# Shaping an antibody interface against a Streptomyces DUF6086 protein

The target, a DUF6086 family protein from Streptomyces: MSYTFDIGDDTLWGPVDSVARIFLGTVRTLSEEYRVPSGVGDDLMGMVEIDPAEFAGFVQRVLAERASSLHPYKDMLLDGVLPILIALADRGRMGVTGRTPEEHAYLEGVRARKLPMLAPGD

The starting antibody Fv: VH: EVQLVQSGAEVKKPGESLKISCKGSGYTFTKPFIGWVRQMPGKGLEWMGIIDINNSNTRYSPSFQGQVTISADKSITTAYLQWSSLKASDTAMYYCARIERTPKSLGLHWGQGTLVTVSS VL: DIVMTQTPLSSPVTLGQPASISCRSSQSVVSYYGYNKLYWLQQRPGQPPRLLIYEASNRFSGVPDRFSGSGAGTDFTLKISRVEAEDVGVYYCMQFLNDQATFGGGTKVEIK

This is the structural model for those sequences.
Amino acid sequence: MSYTFDIGDDTLWGPVDSVARIFLGTVRTLSEEYRVPSGVGDDLMGMVEIDPAEFAGFVQRVLAERASSLHPYKDMLLDGVLPILIALADRGRMGVTGRTPEEHAYLEGVRARKLPMLAPGD
Amino acid sequence: EVQLVQSGAEVKKPGESLKISCKGSGYTFTKPFIGWVRQMPGKGLEWMGIIDINNSNTRYSPSFQGQVTISADKSITTAYLQWSSLKASDTAMYYCARIERTPKSLGLHWGQGTLVTVSS
Amino acid sequence: DIVMTQTPLSSPVTLGQPASISCRSSQSVVSYYGYNKLYWLQQRPGQPPRLLIYEASNRFSGVPDRFSGSGAGTDFTLKISRVEAEDVGVYYCMQFLNDQATFGGGTKVEIK
């Protein structure tokens, strides 16, 4: 089974199954830890619908946690998923912005990398 | 408002073919999933399978694999349930259900049912 | 196949009194991503089913607050706090893990 992450008819990301499962599990864990809805639910037949408003808020919340962090191991864990969250939000034109200099710097860093692993229809 | 309208009641003889339909309207999601459920007279609900109308991918219940064909016509938002050779034991009410992938959860919206009677 | 076992088969209830319906699955209905894929349906006499509760405990739109769901994993309960005449019908639990549904056998709620 292949996975897709969609907003309506627009596919934002089509990872292999193992990447999708780890991503979904990580998103669920962060959503529970920070008590915010992720905008990402279970798949149906491999298709995951993203709620852009909730997902943008979720990405903003994780960005805030990472940018203000003083915990090196927490930073390492969040750095594993947050760039993917930002790339997805950007592909969905969800308007994620930096609200502090640290958030702005993090966003600039991720966006400058132009992560090739999130191209549509890869 | 979401509406599922199923084709009308059918009276058939054993061995005949049949195709019944489930047409959606008022739907706000672009990727409808339609499930089919059988209810034999006086009995409970039985899952038959699910189809993604957009790409026609199907998942059959093991009990119904090879017994029926589930298909779709994306252009008219319609799913179909089809028998090549009806049996008297196919006498039942058949419901379709739209399975919505919502931001928070899975929603279910049911058609009105199609009564199929198969008798000599 | 995940077998869903529903008790009781019949629940005659005095109007205004509570009803409780149990559903047990043969294996966990928790998705890989941690959601309970357990649903409660109501079928009034002569009508198609309708969704009451999704993901074990969430009321679907338009469902009165006298209906509540609880449980996780393999053991689930539907409660009606005060049964009304319109609540007569058959109630089903349904699991929907891995794009496959199975239903409990149904519980008939009726006014005695």

The site centres on a target loop running from Gly39 to Gly46, where acidic Asp42 and Asp43 precede hydrophobic Leu44 and Met45. Target strands contribute Asp6, Met47 and Glu49, and a helix presents Arg21, Leu24 and Arg28.

Antibody residues are marked heavy or light and numbered sequentially along each chain. All structures and changes in binding are predictions, not measurements. Each design is made from, and compared with, the best so far, called the reference.

## Design 1: heavy K104I

On this prediction, heavy K104I makes little difference to binding. In CDR-H3, the lysine only grazes target Glu54, while the isoleucine lies against target Asp42 and Leu44. The new packing brings no clear advantage, so the starting antibody remains the reference.

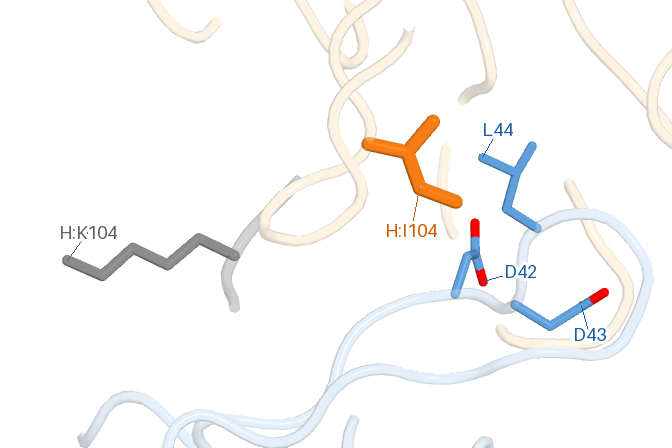
Heavy K104I near target Asp42, Asp43 and Leu44 (blue), with the old side chain gray, the new one orange and the old binder overlaid on the new pose. In every panel, a dashed line is a polar contact in that particular model; the text goes by what most predictions agree on, which may be fewer bonds.

## Design 2: heavy T58I

Predicted affinity after heavy T58I is essentially unchanged. Either side chain at this CDR-H2 position just brushes target Met45, which suggests a peripheral role. Contacts appear elsewhere, including a salt bridge from heavy Arg101 to target Asp42, but yield no net benefit. The change is not kept.

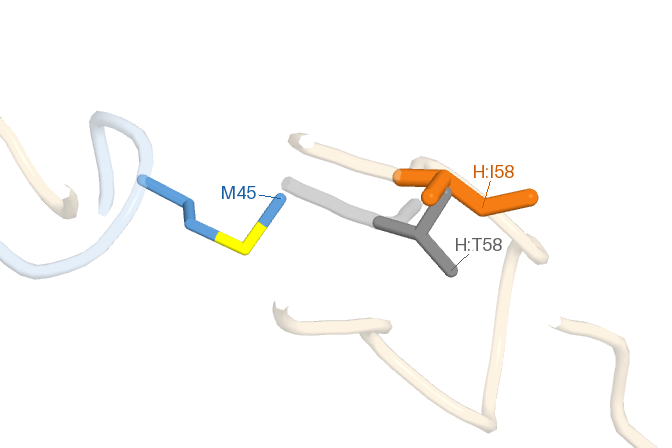
Heavy T58I beside target Met45.

## Design 3: heavy T58M + light D99I

Carrying heavy T58M + light D99I, the antibody is predicted to bind far more weakly than the reference. Light Asp99, in CDR-L3, rests against target Leu44 and Met45 and hydrogen-bonds to the Met45 backbone, which an isoleucine side chain cannot do. The variant cannot be placed reliably on the target, and this pair alone does not show which change is responsible. Both are dropped.

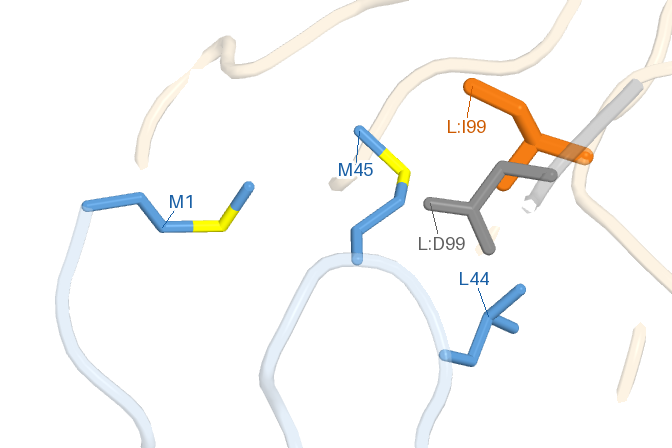
Light D99I with target Met1, Leu44 and Met45.

## Design 4: heavy T30K + light D99M

If heavy T30K + light D99M is introduced, binding is expected to weaken sharply. Heavy Thr30, in CDR-H1, hydrogen-bonds to target Asp9. Lysine might seem to suit that acidic neighbour, but here it comes with another replacement of light Asp99. The modelled arrangement is too uncertain to assign new contacts, and the reference stands.

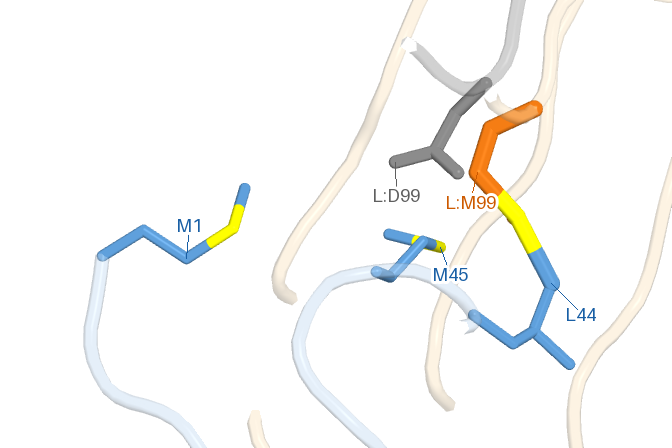
Light D99M with target Met1, Leu44 and Met45.

## Design 5: light F96A

Adding light F96A should, by prediction, make binding weaker. The CDR-L3 phenylalanine lays its ring against target Leu44. The variant has no dependable pose, but alanine's methyl group is probably too small to replace that hydrophobic cover. Phenylalanine stays.

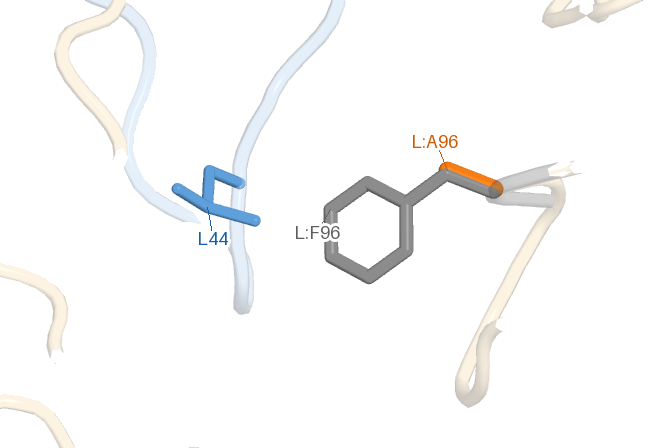
Light F96A beside target Leu44, with the variant overlaid on the earlier design's pose.

## Design 6: light F96N + light D99L

Think of light F96N + light D99L as a large downgrade to predicted binding. The ring that meets target Leu44 becomes a small polar amide, and the carboxylate that bonds to target Met45 becomes a hydrocarbon. Either could hurt, and no trustworthy structure shows what the replacements do. Neither is kept.

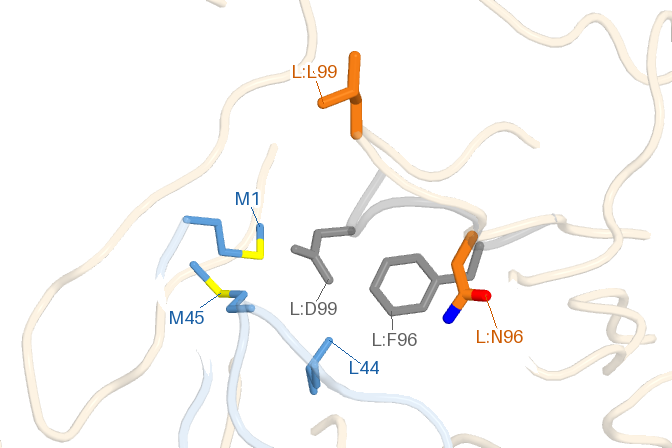
Light F96N + light D99L with target Met1, Leu44 and Met45.

## Design 7: light D99W

On this prediction, light D99W would make binding much weaker. The aspartate sits close to target Asp43, so a neutral replacement might be thought to relieve repulsion. The variant's placement is uncertain, but this isolated change suggests that aspartate's compact shape and its bond to the target Met45 backbone outweigh that cost. The reference is retained.

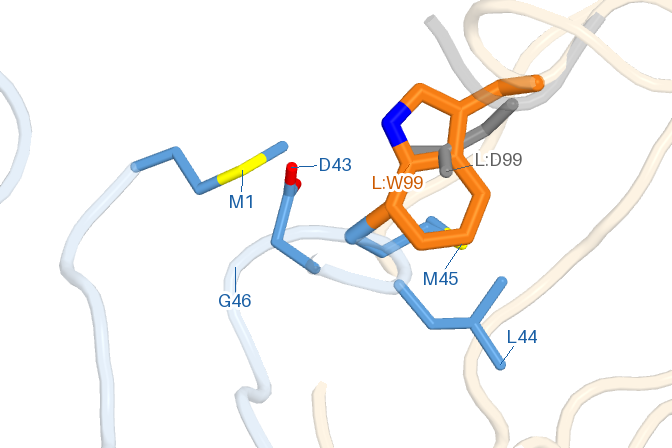
Light D99W with target Met1 and the loop from Asp43 to Gly46.

## Design 8: light S31G + light D99Y

Computed affinity after light S31G + light D99Y is greatly reduced. Glycine removes the CDR-L1 hydroxyl that hydrogen-bonds to target Asp42, while tyrosine puts another bulky ring in place of light Asp99. No reliable complex emerges, and the serine's own contribution cannot be separated out. The pair is set aside.

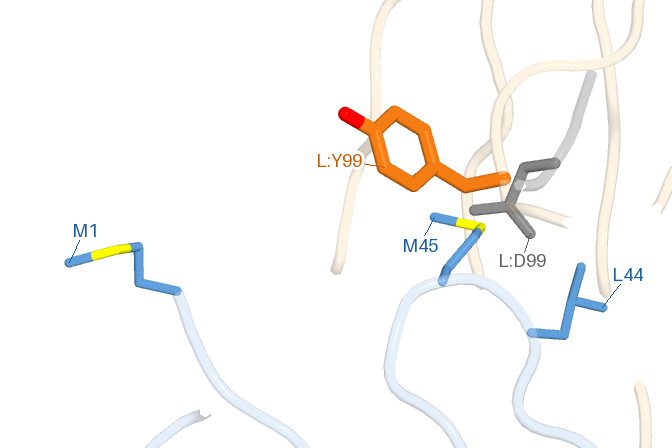
Light D99Y with target Met1, Leu44 and Met45.

## Design 9: heavy R101H

Carrying heavy R101H, the antibody forms a stronger predicted interaction than the reference does. The CDR-H3 arginine makes salt bridges to target Asp6 and Glu49 and a hydrogen bond to the Met47 backbone. Histidine gives these up and bonds to the target Asp42 backbone, while still touching Leu44 and Met47.

Elsewhere, heavy Lys31 and light Tyr33 gain bonds to the backbones of target Gly8 and Leu24, respectively, although light Lys37 loses its salt bridge to target Asp42. The compact ring may let the surrounding loops settle more favorably. This design becomes the reference.

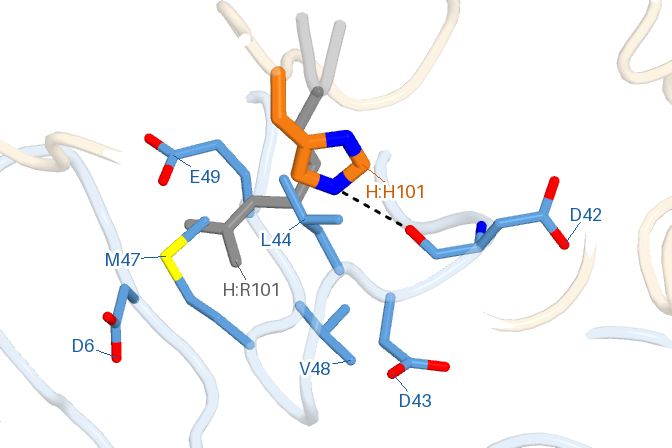
Heavy R101H among target Asp6, Asp42, Leu44, Met47 and Glu49.

## Design 10: light D99F

If light D99F is introduced, modelled binding weakens greatly. In the new reference, the aspartate still hydrogen-bonds to the target Met45 backbone. Phenylalanine adds bulk without a polar group, a plausible cause of the loss, though its contacts cannot be read with confidence. The change is dropped.

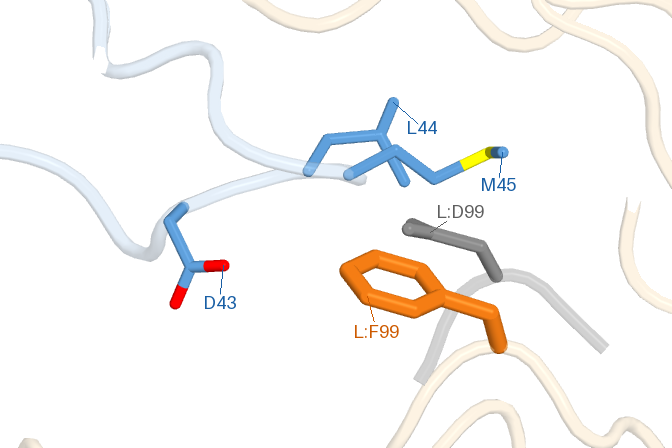
Light D99F with target Asp43, Leu44 and Met45.

## Design 11: heavy I50M

Adding heavy I50M is expected to leave binding about the same. The CDR-H2 isoleucine touches target Met45, and the longer methionine reaches Leu44 as well. Light Lys37 also regains its salt bridge to target Asp42. Either hydrophobic side chain appears adequate, and the reference keeps isoleucine.

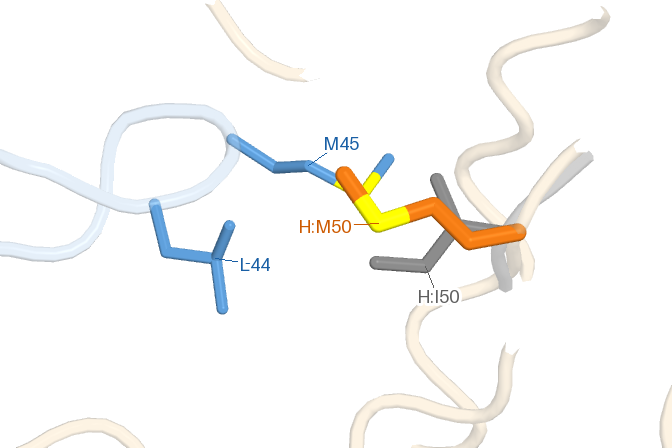
Heavy I50M beside target Leu44 and Met45.

## Design 12: light Y32F + light Y35R

Think of light Y32F + light Y35R as an upgrade to predicted binding. In CDR-L1, light Phe32 preserves the tyrosine's contacts with target Gly25 and Arg28, including a hydrogen bond from its own backbone to Arg28, and also reaches hydrophobic Leu24. Light Arg35, like the tyrosine it replaces, only skims target Asp42, while light Lys37 recovers its salt bridge there.

Better packing on the helix and more positive charge near the acidic loop are both plausible explanations. The two changes pass together into the new reference.

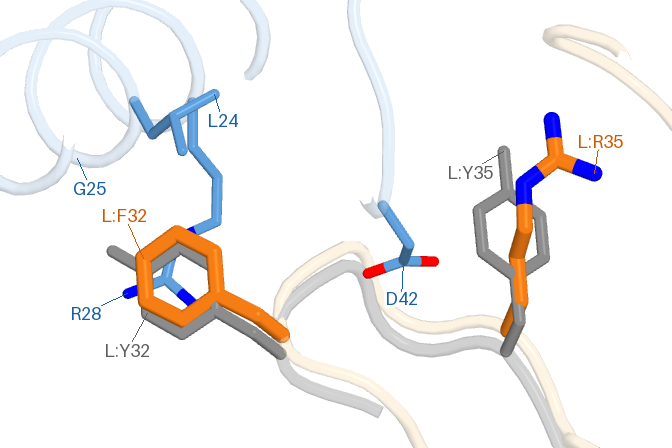
Light Y32F + light Y35R with target Leu24, Gly25, Arg28 and Asp42.

## Design 13: light D99M

On this prediction, light D99M would leave binding far weaker. Methionine maintains contact with target Leu44 and Met45 and removes the like charge beside Asp43, but the bond to the Met45 backbone disappears. Heavy Lys31 also loses its salt bridge to target Asp6. Since the packing survives, the result supports the inference that the aspartate's hydrogen bond matters. Aspartate stays.

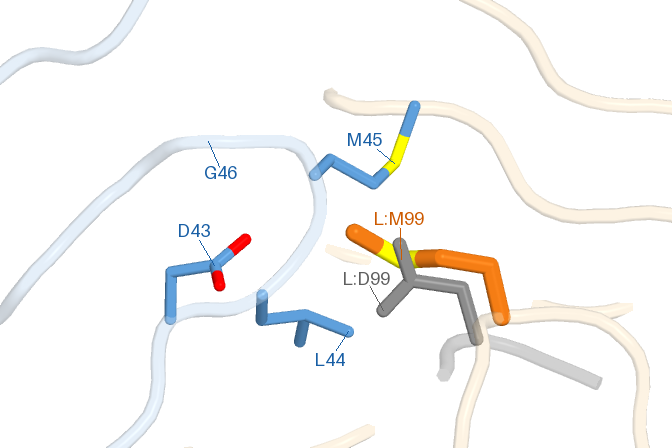
Light D99M with target Asp43, Leu44, Met45 and Gly46.

## Design 14: light S31R + light Y33H

Predicted affinity after light S31R + light Y33H falls steeply. Arginine trades the serine's hydrogen bond to target Asp42 for salt bridges to Asp42 and Asp43. Histidine bonds to target Ser38 but abandons the tyrosine's contacts with target Leu24, Arg28, Val40 and Gly41. Light Phe32 also loses its backbone bond to target Arg28.

The new charge pairs apparently cannot compensate for a looser fit against the helix, though neither change is tested alone. The reference stands.

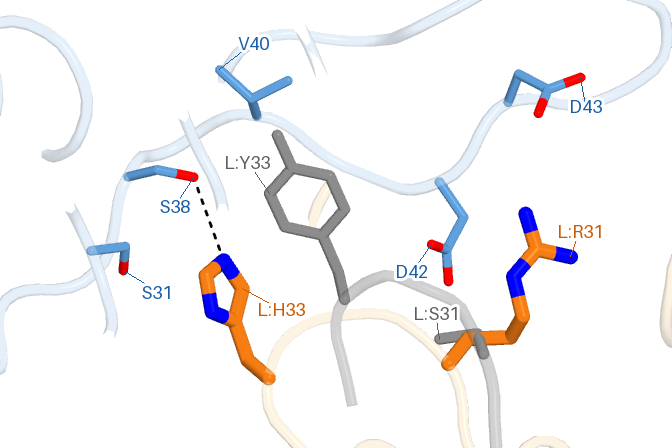
Light S31R + light Y33H near target Ser38, Val40, Asp42 and Asp43, with the old binder overlaid on the new pose.

## Design 15: light F32I + light Y33L

Carrying light F32I + light Y33L, the antibody is predicted to bind more strongly than the reference. Light Ile32 shifts its packing from target Gly25 and Arg28 to Arg21, retaining Leu24 and its own backbone bond to Arg28. Light Leu33 loses the tyrosine's hydrogen bonds but still covers target Leu24, Val40 and Gly41, and lies against Asp42. Light Arg35 now bonds to the target Val40 backbone.

Together, the branched aliphatic side chains may fit between helix and loop better than the rings do. Both are carried into the new reference.

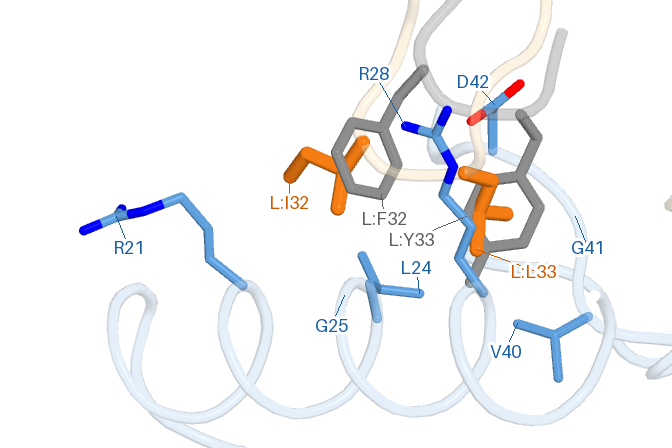
Light F32I + light Y33L with target Arg21, Leu24, Arg28, Val40, Gly41 and Asp42.

## Design 16: heavy K104H

If heavy K104H is introduced, binding is expected to stay about the same. In the current reference, the lysine forms a salt bridge with target Glu54. Histidine instead leans against Glu54 and hydrogen-bonds to target Asp51. One polar contact seems to substitute for another, and lysine is retained.

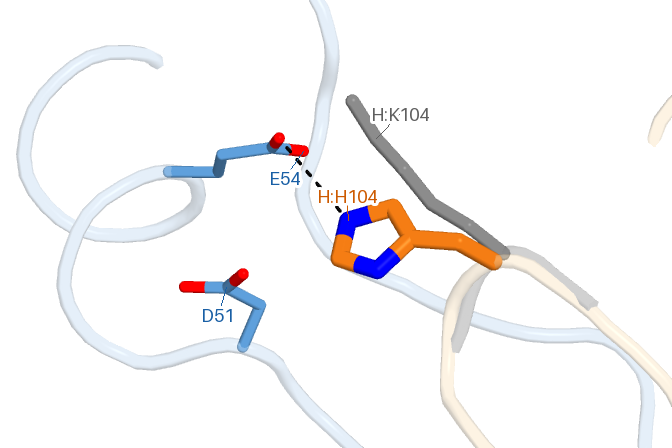
Heavy K104H beside target Asp51 and Glu54.

## The best design and what the predictions favor

Design 15 ranks highest, with far stronger predicted binding than the start and a confidently modelled interface. Relative to the start, it carries heavy R101H + light Y32I + light Y33L + light Y35R.

Its sequence: VH: EVQLVQSGAEVKKPGESLKISCKGSGYTFTKPFIGWVRQMPGKGLEWMGIIDINNSNTRYSPSFQGQVTISADKSITTAYLQWSSLKASDTAMYYCARIEHTPKSLGLHWGQGTLVTVSS VL: DIVMTQTPLSSPVTLGQPASISCRSSQSVVSILGRNKLYWLQQRPGQPPRLLIYEASNRFSGVPDRFSGSGAGTDFTLKISRVEAEDVGVYYCMQFLNDQATFGGGTKVEIK

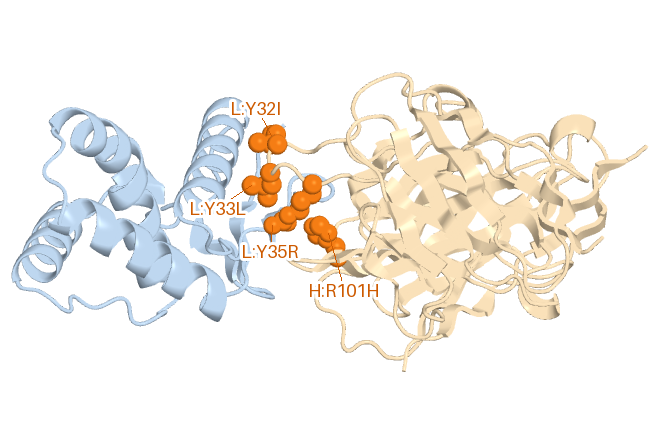
The whole final complex, with the target pale blue, the antibody pale orange and side chains that differ from the start as orange spheres.

The predictions favor hydrophobic cover for target Leu44, Met45 and Met47, supplied by heavy Phe33, Ile50 and Ile99 and light Phe96. Around it, they favor compact polar side chains that reach the target backbone: light Asp99 to Met45 and heavy His101 to Asp42. Light Ser31 and Lys37 also engage target Asp42, while heavy Lys31 pairs with target Asp6 and Glu49.

Toward target Leu24 and Val40, the preferred combination is branched hydrophobic residues at light 32 and 33 with arginine at light 35. Heavy 50, 58 and 104 tolerate the single changes tried.

Above all, the predictions argue against replacing light Asp99 with a hydrophobic or aromatic residue, despite its acidic neighbour. They also disfavor shrinking light Phe96 to alanine, and gaining salt bridges in CDR-L1 at the expense of its fit against the target helix.